Interviewer: How does an antibody grip a surface that mixes water-shy aromatic and aliphatic side chains with charged loops? That is the problem posed by this CSD domain-containing protein from Nocardia.

Target sequence: MAKTTTAQQTESYGTVVWFDAAKGFGFIAPVDRRSIPVFVEFSNIELPGYRTLVAGQAVTFVRSFGRNGVEATRVRPITPG

Starting antibody Fv, numbered sequentially along each chain: VH: EVKLVESGGGLVKPGGSLKLSCAASGFTSRFGPMSWVRQTADKRLEWVASIYGEDYTLYSGSVKGRFTISRDIARNILYLQMSSLRSEDTAMYYCARNKEGSSALGYWGQGTLVTVSA VL: DVVVTQTPLSLPVSLGDQASISCRSSQSELDSDSLTQLEWYLQKPGQSPKLLIYKTSNRASGVPDRFSGSGSGTDFTLKISRVEAEDLGVYYCFQITYYSATFGGGTKLEIK

Designer: Nothing here has been made or assayed; all structures and binding effects are predictions. Initially, VH covers the target's Trp18, Phe27 and Pro37, while VL meets its Ile36, Arg63 and Val70.

Interviewer: Would VH p.Tyr52Gly and p.Gly101Ile with VL p.Ser100Met strengthen binding?

Designer: No, predicted binding weakens greatly. In CDR-H2, Tyr52 rests against the target's Phe27 and Pro37, whereas the other positions, in CDR-H3 and CDR-L3, only graze the target. Losing the ring may remove important packing, but the mutant has no reliable pose to inspect.

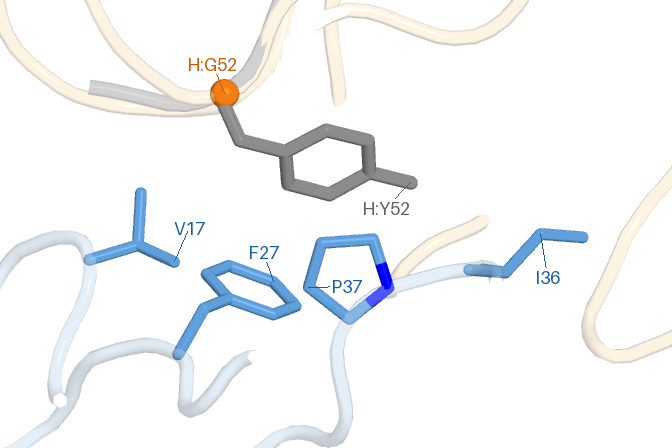
VH p.Tyr52Gly overlaid on the earlier pose near target Phe27 and Pro37, with the old side chain gray, the new orange and target residues blue. Dashes in these pictures mark polar contacts in a single prediction; a bond that most other predictions lack is treated as absent in the text.

Interviewer: Is binding lower or higher after VL p.Tyr98Phe, in CDR-L3?

Designer: Lower, by prediction. The backbone still pairs with target Ile36, but removing the hydroxyl costs a hydrogen bond to target Arg63. Contacts with target Val70 also rearrange, passing from VL Leu35 and Gln37 to Thr36 and Phe98, so the hydroxyl may not be the whole story.

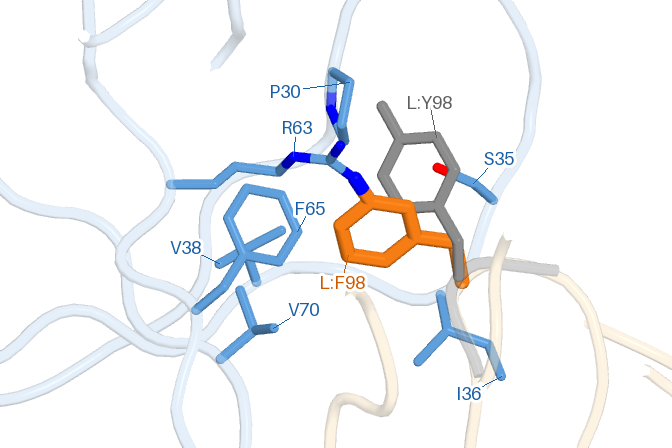
VL p.Tyr98Phe near target Ile36, Arg63 and Val70.

Interviewer: Does VL p.Tyr98Arg leave binding unchanged?

Designer: No, predicted binding goes up, making this the best design so far. The backbone bond to target Ile36 survives, but the hydrogen bond and packing with target Arg63 give way to neighbouring positive charges. These would ordinarily repel, so the contacts don't explain the gain.

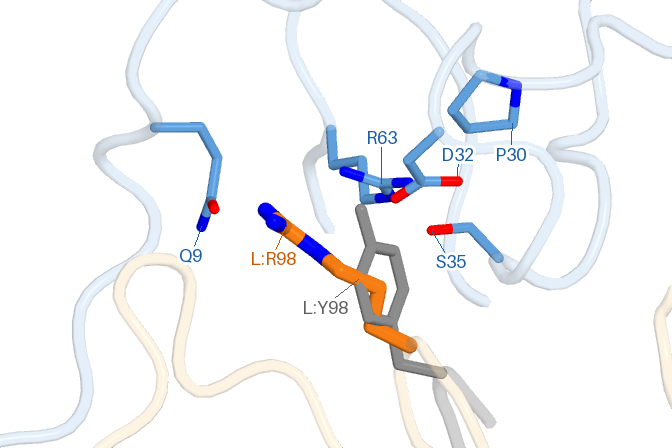
VL p.Tyr98Arg near target Asp32, Ser35 and Arg63.

Interviewer: Does VH p.Gly101Ser with VL p.Tyr54Leu and p.Arg98Pro at least match that design?

Designer: No, it is predicted to fall short. Ser101 gains packing on target Phe39, and Pro98 retains the backbone bond. However, framework Leu54 cannot make tyrosine's hydrogen bond to target Asn68, and VL Asp33 loses its salt bridge to target Arg63. Either loss could matter.

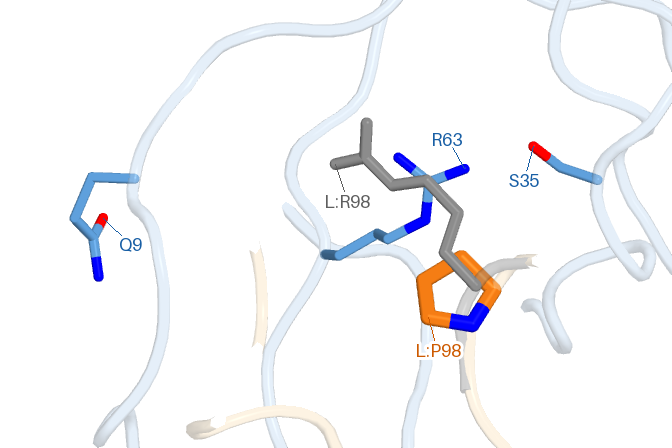
VL p.Arg98Pro near target Gln9, Ser35 and Arg63.

Interviewer: VH p.Thr28Ala and p.Tyr52Gly with VL p.Gln37Lys: good idea or bad?

Designer: Bad; predicted binding drops sharply, and no dependable pose emerges. Thr28 in CDR-H1 only brushes target Lys23, but Gln37 in CDR-L1 packs against target Val70 and hydrogen-bonds to its backbone. Changing it while removing the Tyr52 ring may disturb both chains' footing.

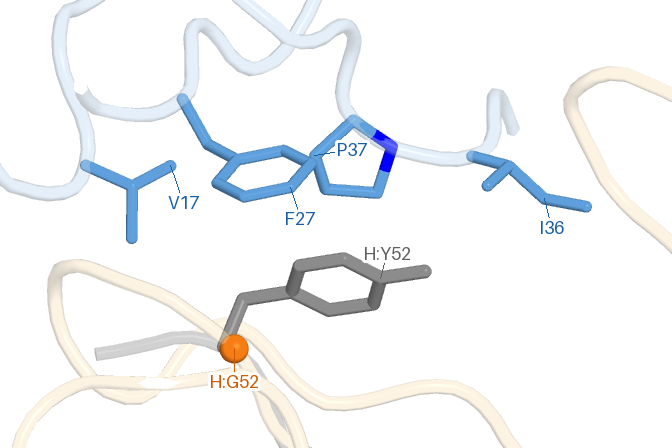
VH p.Tyr52Gly overlaid on the earlier pose near target Val17, Phe27 and Pro37.

Interviewer: Would VH p.Tyr52His, p.Gly101Met and p.Ser102Asp tighten binding?

Designer: No, it is expected to be much weaker, with the pose unresolved. Histidine offers target Phe27 and Pro37 a smaller, more polar ring. In CDR-H3, methionine adds bulk and aspartate replaces a serine bonded to target Asn68's backbone. Their effects can't be separated.

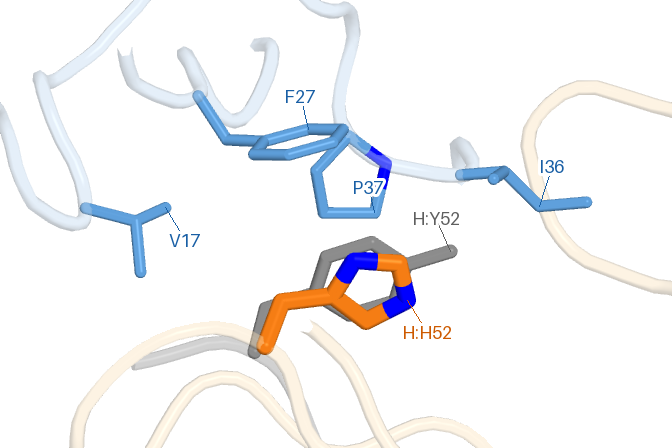
VH p.Tyr52His overlaid on the earlier pose near target Phe27, Ile36 and Pro37.

Interviewer: Is binding lower or higher with VL p.Thr36Phe, p.Arg98Gln and p.Ser100Trp?

Designer: Predicted binding is lower. Phe36 in CDR-L1 gains contact with target Ile36, Val38 and Val70, Gln98 hydrogen-bonds to target Ser35, and Trp100 stays peripheral. But VL Asp33 and Leu35 lose their salt bridge and packing with target Arg63, which may outweigh those additions.

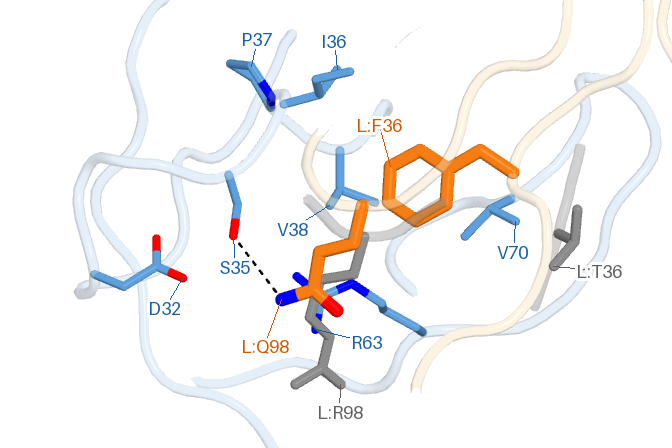
VL p.Arg98Gln and p.Thr36Phe near target Ser35, Ile36, Val38 and Val70.

Interviewer: Does VH p.Phe31Gln, in CDR-H1, leave binding unchanged?

Designer: Yes, essentially unchanged in the prediction, so Phe31 stays. Glutamine still lies against target Trp18, although the backbone hydrogen bond disappears. That contact apparently doesn't require an aromatic partner.

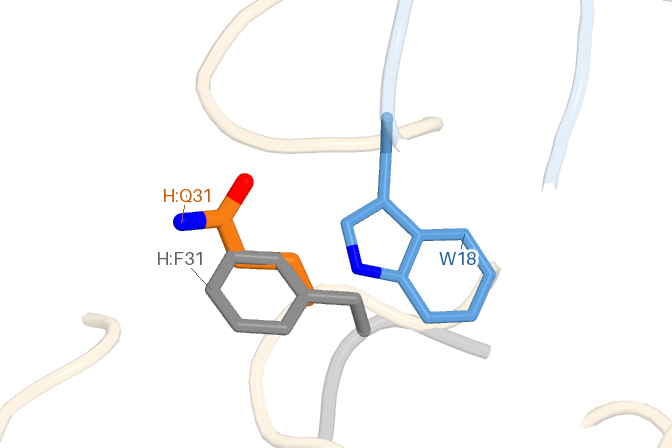
VH p.Phe31Gln beside target Trp18.

Interviewer: Does VH p.Ser102Gly with VL p.Arg98Leu and p.Tyr99Phe equal the best design so far?

Designer: No, its computed binding falls short. Leu98 packs against target Arg63, and Phe99 preserves tyrosine's contacts with target Arg34 and Ser35. Gly102 gives up the bond to target Asn68, however, and VL Asp33 again loses its salt bridge. Removing like-charge proximity seems insufficient compensation.

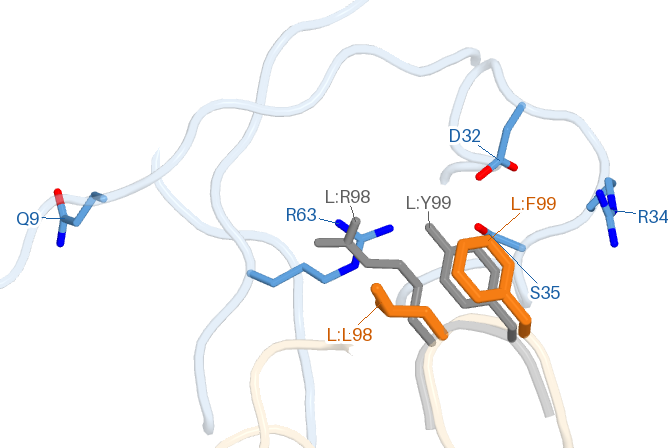
VL p.Arg98Leu and p.Tyr99Phe near target Arg34, Ser35 and Arg63.

Interviewer: Is VH p.Leu58Trp with VL p.Ser32Pro and p.Gln37Thr a good idea?

Designer: No, predicted affinity drops steeply. Trp58 in CDR-H2 still meets target Ile36, but the pose shifts. In CDR-L1, Pro32 loses a faint contact with target Gln8, and the shorter Thr37 scarcely reaches target Val70, losing its hydrogen bond. Bulk, rigidity or lost reach could each contribute.

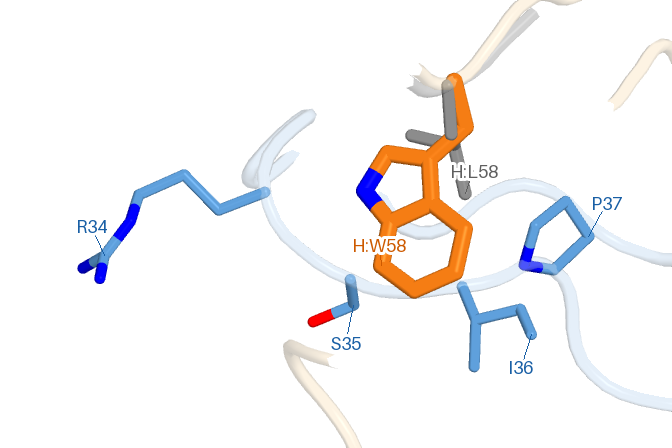
VH p.Leu58Trp near target Ser35, Ile36 and Pro37.

Interviewer: Would VH p.Gly53Arg, in CDR-H2, make binding stronger?

Designer: No, predicted binding is far weaker, without a trustworthy pose. Glycine just skims target Val17 and Trp18. A long, charged side chain may not fit there, or the loop may need glycine's flexibility.

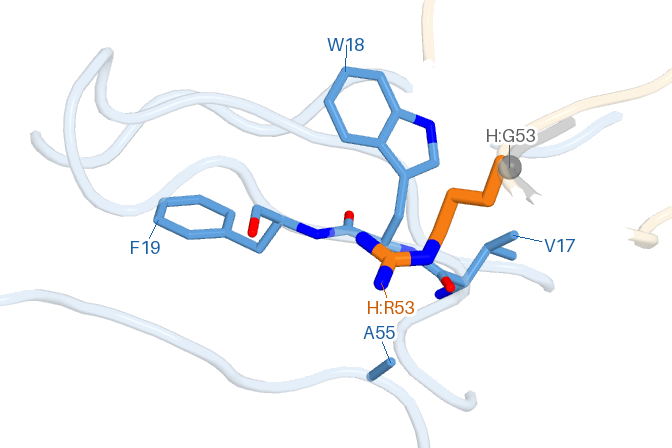
VH p.Gly53Arg overlaid on the earlier pose near target Val17 and Trp18.

Interviewer: Is binding lower or higher after VH p.Tyr52Phe?

Designer: Neither; predicted binding is about the same, and Tyr52 stays. Phenylalanine keeps the packing against target Phe27 and Pro37, suggesting that the ring does the work and the hydroxyl is dispensable.

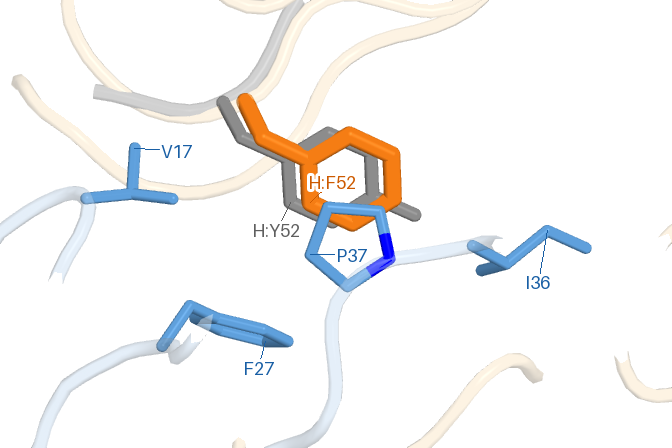
VH p.Tyr52Phe near target Phe27 and Pro37.

Interviewer: Do VH p.Pro33Val and p.Tyr52Trp with VL p.Arg98Glu leave binding unchanged?

Designer: No, modelled binding goes down. Val33 in CDR-H1 keeps contact with target Phe27, and Trp52 additionally reaches target Ile36. Glu98 forms a salt bridge with target Arg63 but sits near the like-charged target Asp32. Meanwhile VL Asp33 loses its own bridge, and CDR-L1 loses some packing. The new ion pair may simply replace an existing one.

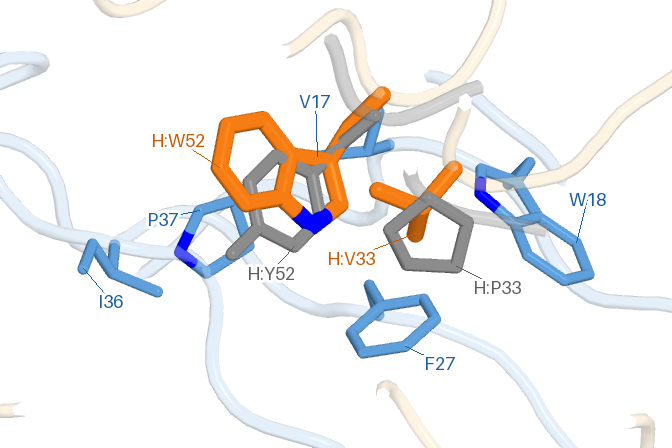
VH p.Tyr52Trp and p.Pro33Val near target Trp18, Phe27, Ile36 and Pro37.

Interviewer: Do VH p.Phe31Asp, p.Gly101Lys and p.Ser102Thr together match the best design so far?

Designer: Yes, they are predicted to surpass it, and all are carried forward. Asp31 keeps the packing and backbone bond with target Trp18 and adds a side-chain hydrogen bond. Lys101 lies against target Lys23 and Phe25, plausibly using its hydrocarbon stem, and VH Tyr52 gains target Val17. Thr102 trades the Asn68 bond for light contact with target phenylalanines, and VL Gln37 loses its bond to target Val70. No single change can take the credit.

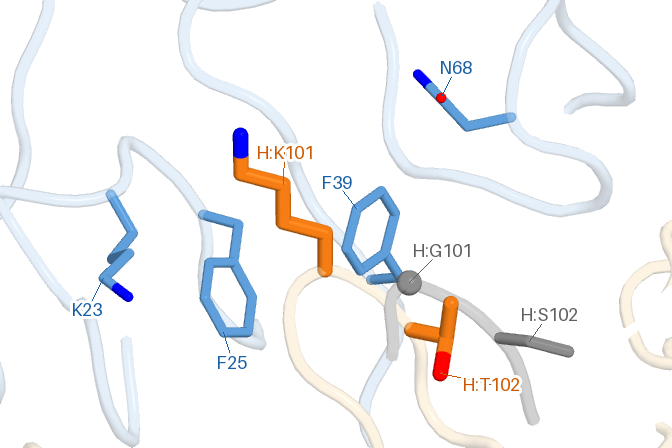
VH p.Gly101Lys and p.Ser102Thr near target Lys23, Phe25, Phe39 and Asn68.

Interviewer: VH p.Gly32Ser, in CDR-H1: good idea or bad?

Designer: Bad; expected binding drops. Either residue only grazes target Trp18. VH Lys101 moves from target Lys23 toward Phe39, while VH Tyr56 gains a bond to target Ser35's backbone. The effect may be indirect, through loop shape, but the contacts don't settle it.

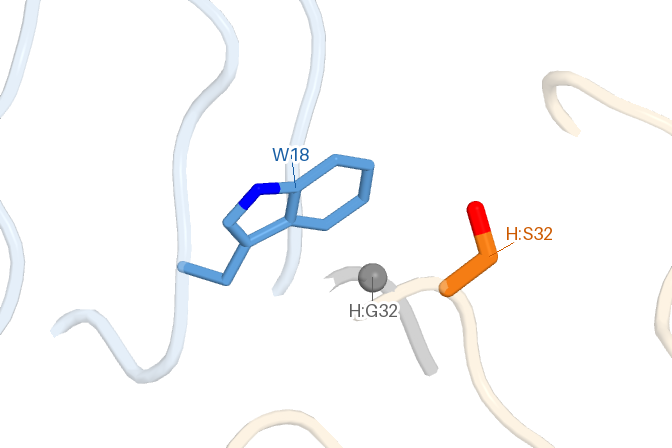
VH p.Gly32Ser beside target Trp18.

Interviewer: Would VL p.Asp33Asn, p.Leu35Arg and p.Tyr99Lys strengthen binding?

Designer: No, it is predicted to weaken. In CDR-L1, neutral Asn33 loses the salt bridge to target Arg63, and Arg35 abandons leucine's contacts with target Arg63, Ser64 and Val70 for Phe65. Lys99 exchanges packing on target Arg34 and Ser35 for a salt bridge to target Asp32. That bridge and some new VH contacts apparently don't repay the losses.

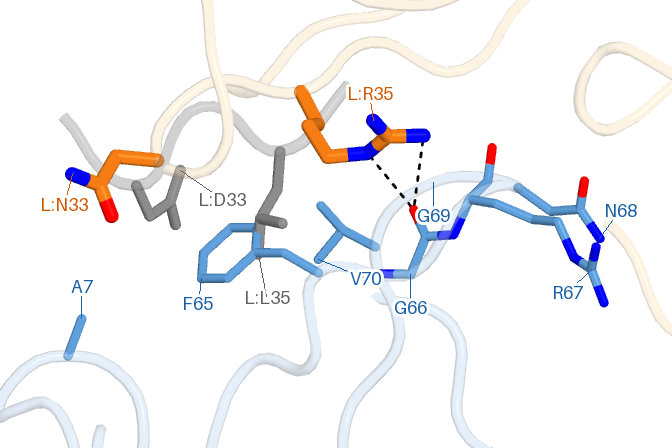
VL p.Leu35Arg and p.Asp33Asn near target Phe65, Asn68 and Val70.

Interviewer: Which design comes out best overall?

Designer: The one combining VL p.Tyr98Arg with VH p.Phe31Asp, p.Gly101Lys and p.Ser102Thr. It is predicted to bind far better than the start, with a confidently modelled interface.

Final sequences: VH: EVKLVESGGGLVKPGGSLKLSCAASGFTSRDGPMSWVRQTADKRLEWVASIYGEDYTLYSGSVKGRFTISRDIARNILYLQMSSLRSEDTAMYYCARNKEKTSALGYWGQGTLVTVSA VL: DVVVTQTPLSLPVSLGDQASISCRSSQSELDSDSLTQLEWYLQKPGQSPKLLIYKTSNRASGVPDRFSGSGSGTDFTLKISRVEAEDLGVYYCFQITRYSATFGGGTKLEIK

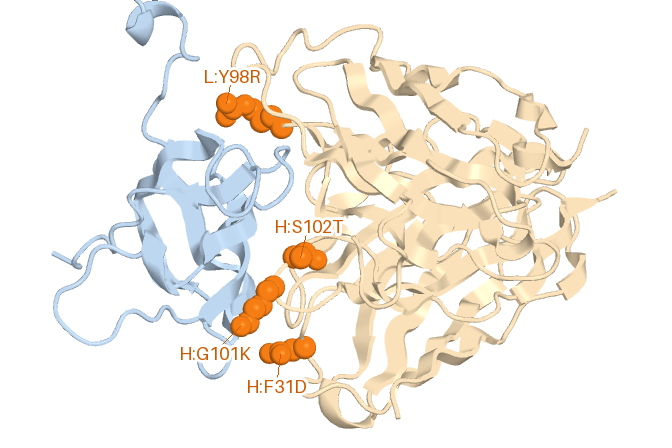
The whole final complex, with the target pale blue, the binder pale orange and side chains that differ from the start as orange spheres.

Interviewer: What does this target want from a binder?

Designer: The predictions favor covering its Val17, Phe27 and Pro37 with a tyrosine or phenylalanine ring at VH 52, supported by VH Pro33 and Tyr56. They favor VH Asp31 hydrogen-bonding to target Trp18 together with VH Lys101 and Thr102, in a design where VH Glu100 pairs with target Lys23.

On VL, they favor acidic Asp33 facing target Arg63, nonpolar Leu35 against target Val70, and an aromatic at 99 against target Arg34 and Ser35. VL 98 bonds to target Ile36 through its backbone, and arginine is the preferred side chain, for unclear reasons.

They argue against replacing VH Gly32 with serine or Gly53 with arginine, and against combinations that strip the VH 52 ring or sacrifice the VL Asp33 salt bridge for new contacts elsewhere.